# Side-chain replacements in a minibinder against MJ1654

Our target is MJ1654, an uncharacterized protein from Methanocaldococcus jannaschii. Its site spans a helix bearing leucines, aromatics and charged residues, strands where arginines flank isoleucines, and loops near the N-terminus.

Target sequence: MGYPTPIKLGLSAPINVPLIYKTGEKMRYVAYKIYPEEFLNNEVVDNALIIEGRKVRRVRILGKVENINVGNIISFYVDGVNVRYFEEKPVYIEEGDIVDVIGRPRTYDGEKYIMAEIIRKRDERWIKLRDLEIKKTRKYLLERAELYEEENEEMSLEEEVYTEILNSDVIKDKILAIIENVGEITYEELAEKINIPEEDLEKYLSELKESGDIFEPRPGVYKVL

We begin with this helical, 67-residue minibinder: MSKEFDDRVFELSIQIIELFDTDEELHNYNVLTEYLFEISSGPISKEEEDDMLRILENALKAVKAAR

Every structure and outcome here comes from a prediction model, and no binding has been measured.

The binder's first helix lays Phe10, Ile14 and Ile17 along the target helix, while its second presents Glu34, Phe37 and Glu38 to the strands and loops. We compare each variant with the baseline, the best design so far.

## Val9Gly + Asp51Gln

Val9Gly + Asp51Gln is predicted to be damaging. Gln51, in the third helix, adds a hydrogen bond to target Tyr3, while Gly9 gives up a faint contact with target Trp126. Glycine may also destabilize the first helix, but we cannot separate the two replacements.

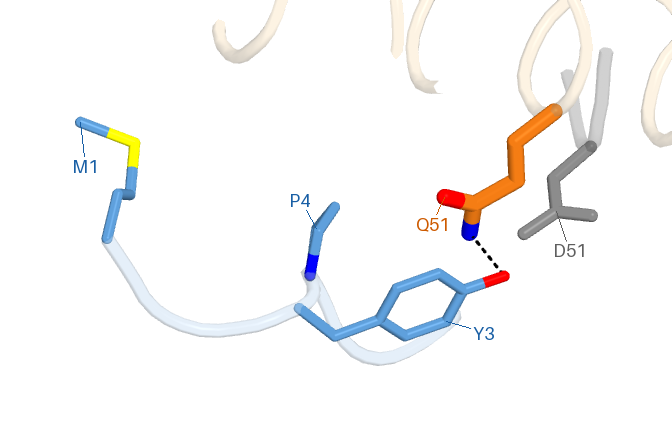
Asp51Gln near target Met1, Tyr3 and Pro4, with the old side chain gray, the new one orange and the target's residues blue. In every panel, a dashed line is a polar contact in that particular model; the description keeps to bonds found in a majority of the models.

## Phe10Glu + Glu34Tyr + Asp51Leu

With Phe10Glu + Glu34Tyr + Asp51Leu, predicted binding is greatly reduced. Glu34 forms a salt bridge with target Arg58 and hydrogen bonds to target Tyr21 and the Ala31 backbone. Tyrosine fills the area but makes none of these bonds, a plausible cost. Glu10 also stops packing against target Arg125, and the binder shifts.

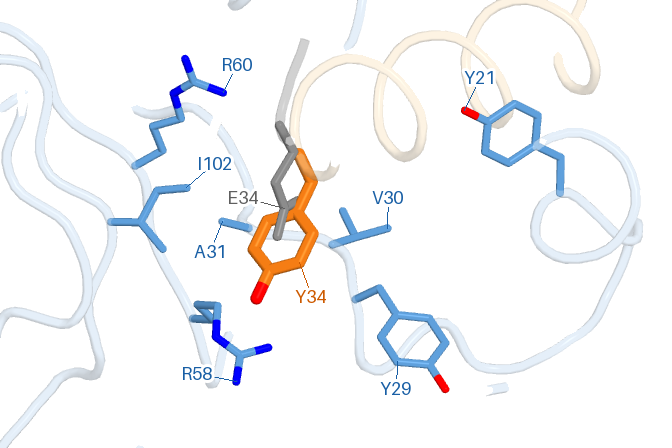
Glu34Tyr among target Tyr21, Ala31, Arg58 and Ile102.

## Asp6Glu + Leu36Val

Asp6Glu + Leu36Val is predicted to be slightly advantageous, and both replacements enter the baseline. The longer acid at position 6 moves its salt bridge from target Arg120 to Arg122. Neither side chain at position 36 holds a lasting target contact, so the source of this small gain is unclear.

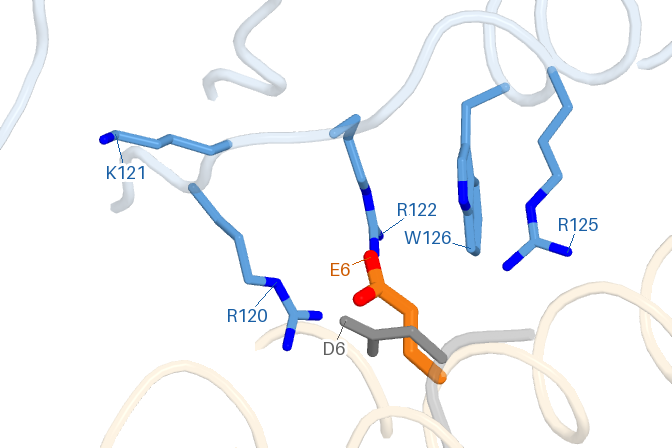
Asp6Glu beside target Arg120, Arg122 and Arg125.

## Asn30Phe + Glu34Asp + Asp51Glu

Predicted binding is reduced for Asn30Phe + Glu34Asp + Asp51Glu. Phe30 packs broadly where asparagine only grazes the target. Asp34 keeps the bond to target Ala31, but trades Arg58 for Arg60 and loses the Tyr21 hydrogen bond. This suggests that reach matters as well as charge.

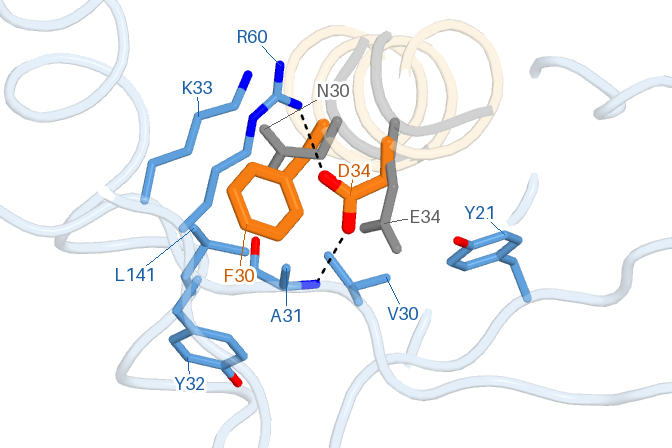
Glu34Asp and Asn30Phe with target Tyr21, Ala31, Lys33 and Arg60.

## Glu34Trp + Met52Val

Glu34Trp + Met52Val is predicted to be damaging. Tryptophan lies against target Tyr21, Arg58 and Ile102 without supplying glutamate's hydrogen bonds or salt bridge. Binder position 52 stays out of the interface, so the lost polar bonds are the likelier cause.

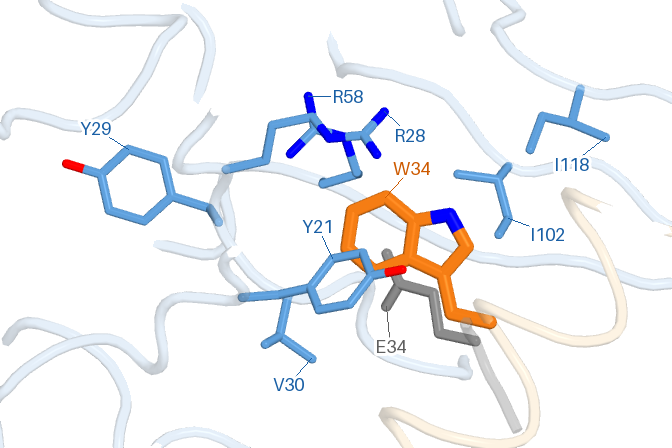
Glu34Trp among target Tyr21, Arg28, Arg58 and Ile102.

## Ile17Gln + Tyr35Trp + Ile55Ala

Ile17Gln + Tyr35Trp + Ile55Ala leaves predicted binding essentially unchanged. Gln17 still rests on the target helix and bonds to its Leu132 backbone. Trp35 bonds to the backbone of target Gly2, and Ala55 still meets target Tyr3. The extra bonds bring no net gain, so the baseline stands.

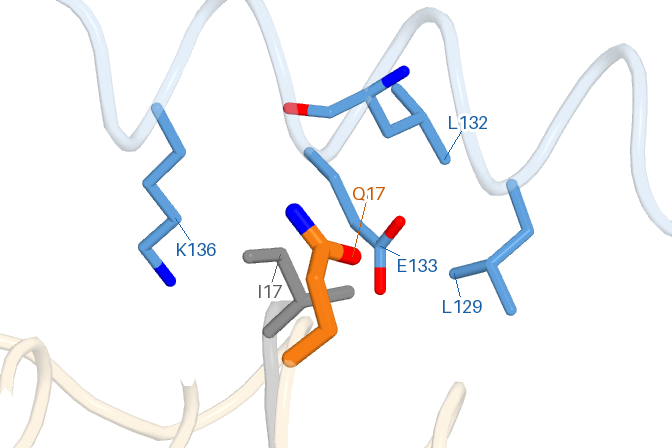
Ile17Gln alongside target Leu129, Leu132, Glu133 and Lys136.

## Phe10Tyr + Asn30Thr + Glu34Lys

Phe10Tyr + Asn30Thr + Glu34Lys is predicted to be severely damaging. Tyr10 keeps phenylalanine's partners, and Thr30 sits against target Thr137 and Tyr140. Lys34, however, loses all of glutamate's bonds, and the binder moves. A positive charge probably suits the neighborhood of target Arg58 poorly.

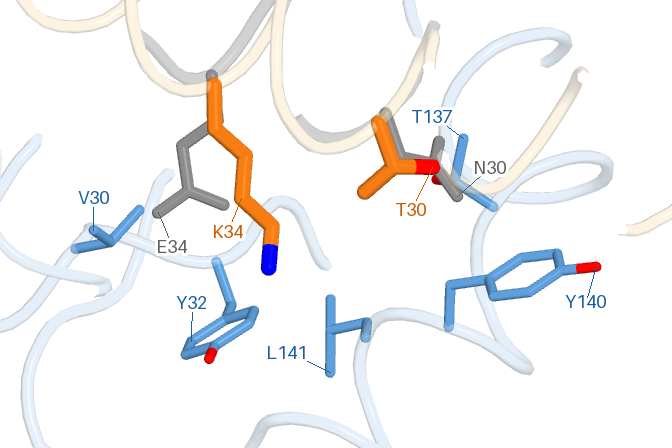
Glu34Lys and Asn30Thr near target Val30, Tyr32, Thr137 and Tyr140, with the old binder overlaid on the new pose.

## Met1Ser + His27Asp + Arg54Glu

Met1Ser + His27Asp + Arg54Glu is predicted to be tolerated, but is not carried forward. Ser1 exchanges packing for a hydrogen bond to target Arg120. Asp27, in the second helix, gains a salt bridge to target Arg144, while Glu54 has no stable target partner. These contacts do not explain the lack of improvement.

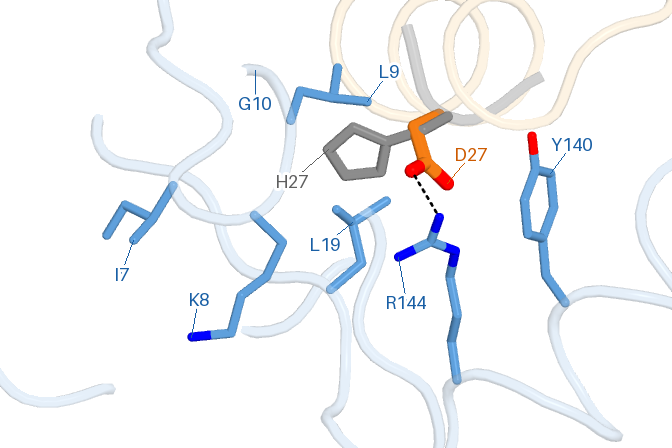
His27Asp with target Leu9, Leu19, Tyr140 and Arg144.

## Phe10Asp + Leu26His

For Phe10Asp + Leu26His, predicted binding is sharply reduced. The short Asp10 surrenders most of the ring's contact with target Arg125, Trp126 and Leu129. His26 keeps target Tyr140 but swaps Thr137 for Lys136. Both replacements remove hydrophobic surface facing the target helix, and either could contribute.

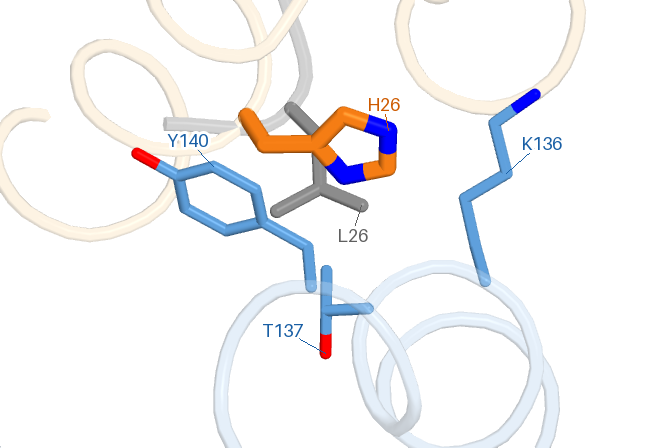
Leu26His beside target Lys136, Thr137 and Tyr140.

## Phe10Trp + Glu34Gly + Asp51Phe

Phe10Trp + Glu34Gly + Asp51Phe is predicted to be damaging. Trp10 retains the old packing and adds a bond to the backbone of target Arg125, while Phe51 settles against target Tyr3. Those gains apparently cannot offset removing the Glu34 side chain and its polar bonds.

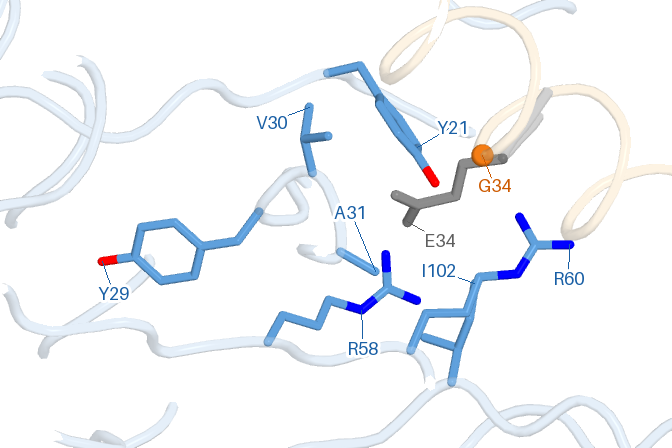
Glu34Gly facing target Tyr21, Ala31, Arg58 and Arg60.

## Ile17Asp + Phe37Arg + Ser40Tyr

Predicted binding is greatly reduced by Ile17Asp + Phe37Arg + Ser40Tyr. Phe37 nestles against target Ile102, Ile118 and surrounding arginines. Arg37 finds salt bridges to target Asp100 and Glu133, but leaves the isoleucines and sits among positive charges, which is probably unfavorable. The binder shifts, and Asp17 and Tyr40 each lose a contact too, so the blame may be shared.

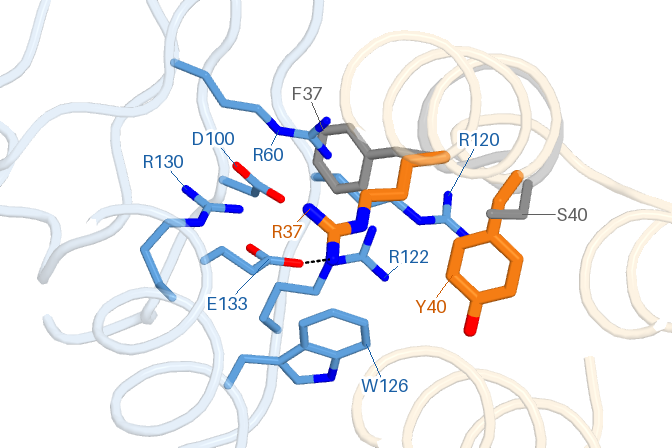
Phe37Arg and Ser40Tyr near target Arg60, Asp100, Arg120 and Arg122, with the old binder overlaid on the new pose.

## Phe20Trp + Glu38Asp + Ile55Met

Phe20Trp + Glu38Asp + Ile55Met is predicted to be highly damaging. In the binder's loop, Trp20 keeps a backbone bond to target Lys136 but no longer packs there. Asp38 loses the salt bridge to target Arg28, and Met55 leaves target Tyr3. The contacts alone do not tell us which loss matters, if any.

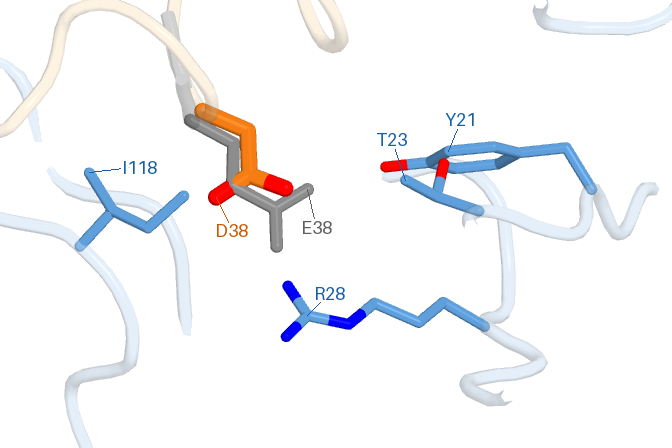
Glu38Asp with target Tyr21, Thr23, Arg28 and Ile118.

## Phe10Ile + Ile17Asp

With Phe10Ile + Ile17Asp, predicted binding is strongly reduced. Ile10 fails to reach target Leu129, and Asp17 loses target Leu132 and Glu133. We can infer a looser hold on the target helix, perhaps worsened by placing an acid near its Glu133.

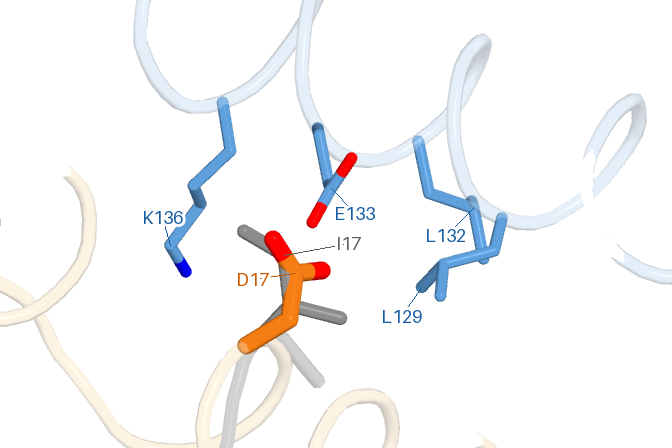
Ile17Asp opposite target Leu129, Leu132, Glu133 and Lys136.

## Phe10Glu + Phe20Asp

Phe10Glu + Phe20Asp is predicted to be tolerated, and the baseline stays. Glu10 loses target Leu129 but still lies against Arg125 and Trp126, and a new salt bridge to that arginine may compensate. Asp20 preserves the backbone bond to target Lys136. In this combination, neither ring appears essential.

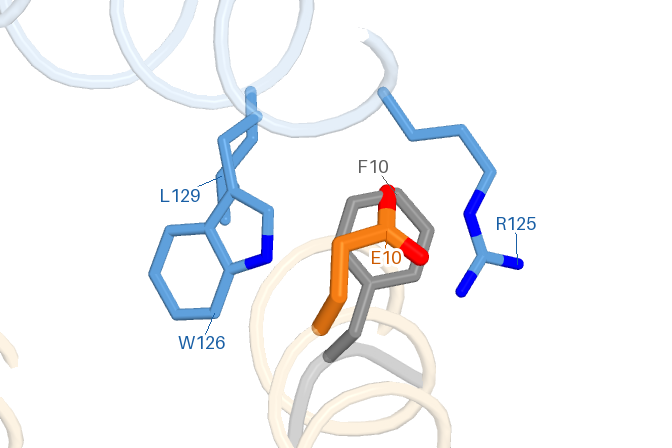
Phe10Glu beside target Arg125, Trp126 and Leu129.

## Ile14Leu + Asn30Ile + Ser40Thr

Predicted binding is improved by Ile14Leu + Asn30Ile + Ser40Thr, which becomes our baseline. Ile30 turns asparagine's glancing contacts into packing against target Val30, Thr137, Tyr140 and Leu141. Leu14 only brushes the target helix, and Thr40 keeps serine's bonds to target Arg120. The hydrophobic fit at position 30 is the likeliest explanation, although it is not isolated.

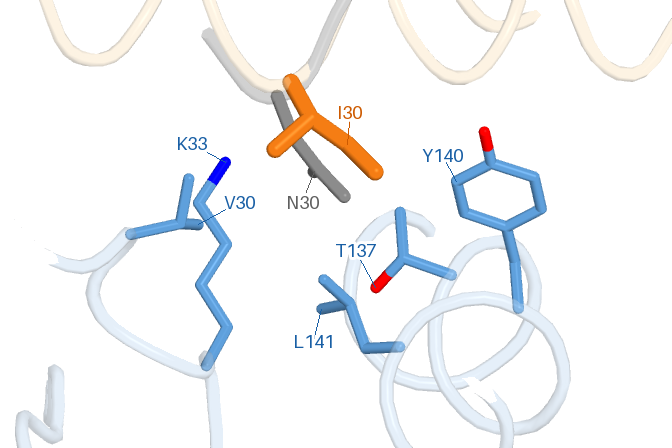
Asn30Ile among target Val30, Thr137, Tyr140 and Leu141.

## Glu34Val + Glu38Gln

Glu34Val + Glu38Gln is predicted to be very damaging. Val34 retains only its packing with target Tyr21. Gln38 still hydrogen-bonds to that tyrosine but cannot form the salt bridge to target Arg28. Two acids disappear from a basic surface, and the earlier variants point toward Glu34 as the costlier loss.

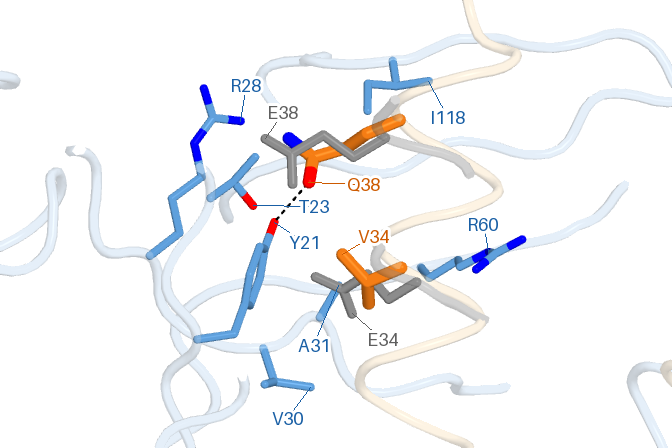
Glu34Val and Glu38Gln with target Tyr21, Arg28, Ala31 and Ile118.

## Phe20Ala + Ile30Leu + Glu38Asp

With Phe20Ala + Ile30Leu + Glu38Asp, predicted binding is slightly improved, and we carry all three forward. Leu30 gives up target Leu141 but adds Tyr32 and Lys33, while Ala20 bonds through its backbone to target Lys136. Asp38 again lacks the bridge to target Arg28, so that bridge appears dispensable here.

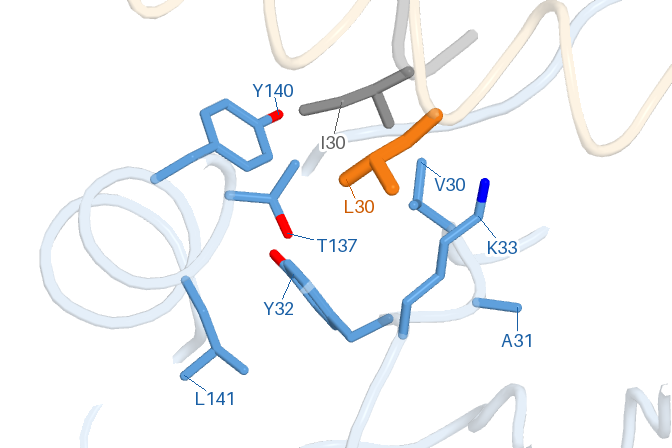
Ile30Leu among target Val30, Tyr32, Lys33, Thr137 and Tyr140.

## Met1Pro + Thr40Ser + Ile55Met

Met1Pro + Thr40Ser + Ile55Met leaves predicted binding about unchanged, so we keep the baseline. Pro1 draws back from target Arg120, Ser40 keeps a hydrogen bond to it, and Met55 covers target Tyr3 and Pro4. With Asp38 and Met55 both accommodated, their earlier poor result may reflect Trp20 or the different baseline.

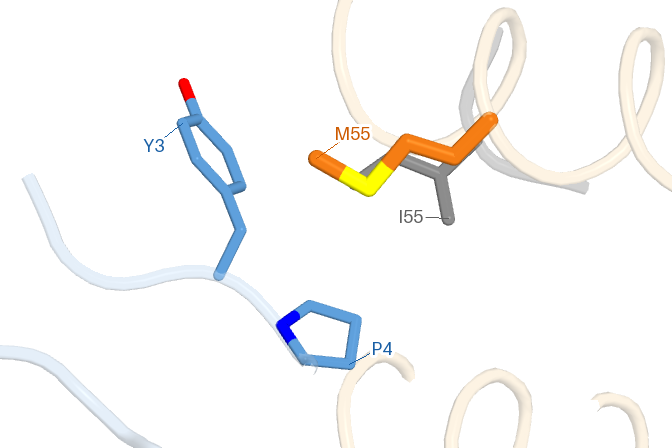
Ile55Met beside target Tyr3 and Pro4.

## Glu6Trp + Asp7Asn

Glu6Trp + Asp7Asn is predicted to be slightly damaging. Trp6 gains packing against target Arg122 and Trp126, but Asn7 turns the salt bridge with target Arg125 into a hydrogen bond. Binder Phe37 also loses its contact with that same Arg122. The losses seem narrowly to outweigh the gain.

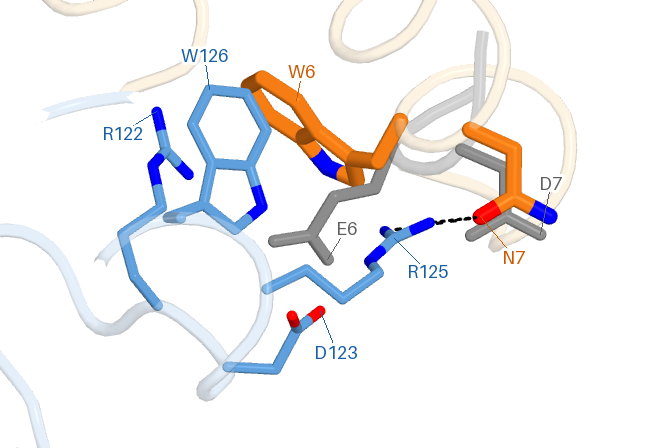
Glu6Trp and Asp7Asn near target Arg122, Asp123, Arg125 and Trp126.

## What the target asks of a binder

The best design overall carries Asp6Glu + Ile14Leu + Phe20Ala + Asn30Leu + Leu36Val + Glu38Asp + Ser40Thr, and its predicted binding is greatly improved over the start.

Final sequence: MSKEFEDRVFELSLQIIELADTDEELHNYLVLTEYVFDITSGPISKEEEDDMLRILENALKAVKAAR

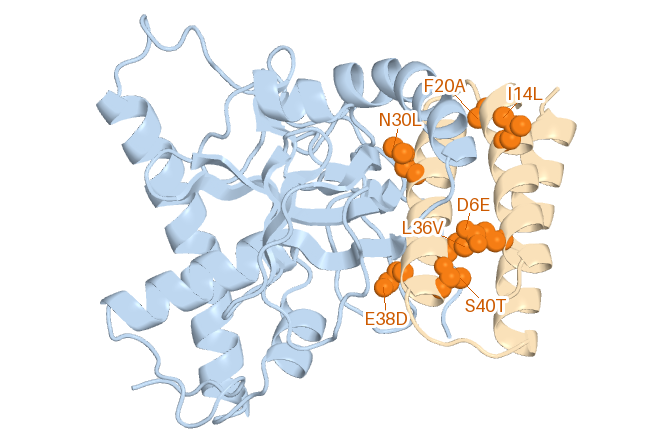
The whole final complex, with the target pale blue, the binder pale orange and the side chains that differ from the start as orange spheres.

The predictions favor an interface centered on the binder's second helix. Glutamate at position 34 reaches target Arg58 and the Ala31 backbone, and every variant replacing it fares worse, although always alongside other replacements. Leucine or isoleucine at position 30 fits between target Val30 and Tyr140. Phenylalanine at 37 covers target Ile102 and Ile118, while serine or threonine at 40 bonds to target Arg120.

Along the first helix, the predictions favor side chains that maintain contact with the target helix. Position 10 takes phenylalanine or, in one combination, glutamate paired with target Arg125. Position 17 takes isoleucine or glutamine, and an acid at 7 may help modestly. Loop position 20 can be small, since it bonds through its backbone.

The variants to avoid, on these predictions, include those that replace Glu34, put aspartate at 10 or 17, or bring arginine to 37; His26 and Trp20 are also suspect. Added contacts alone are a poor guide: the favored designs add hydrophobic packing while keeping the central glutamate paired.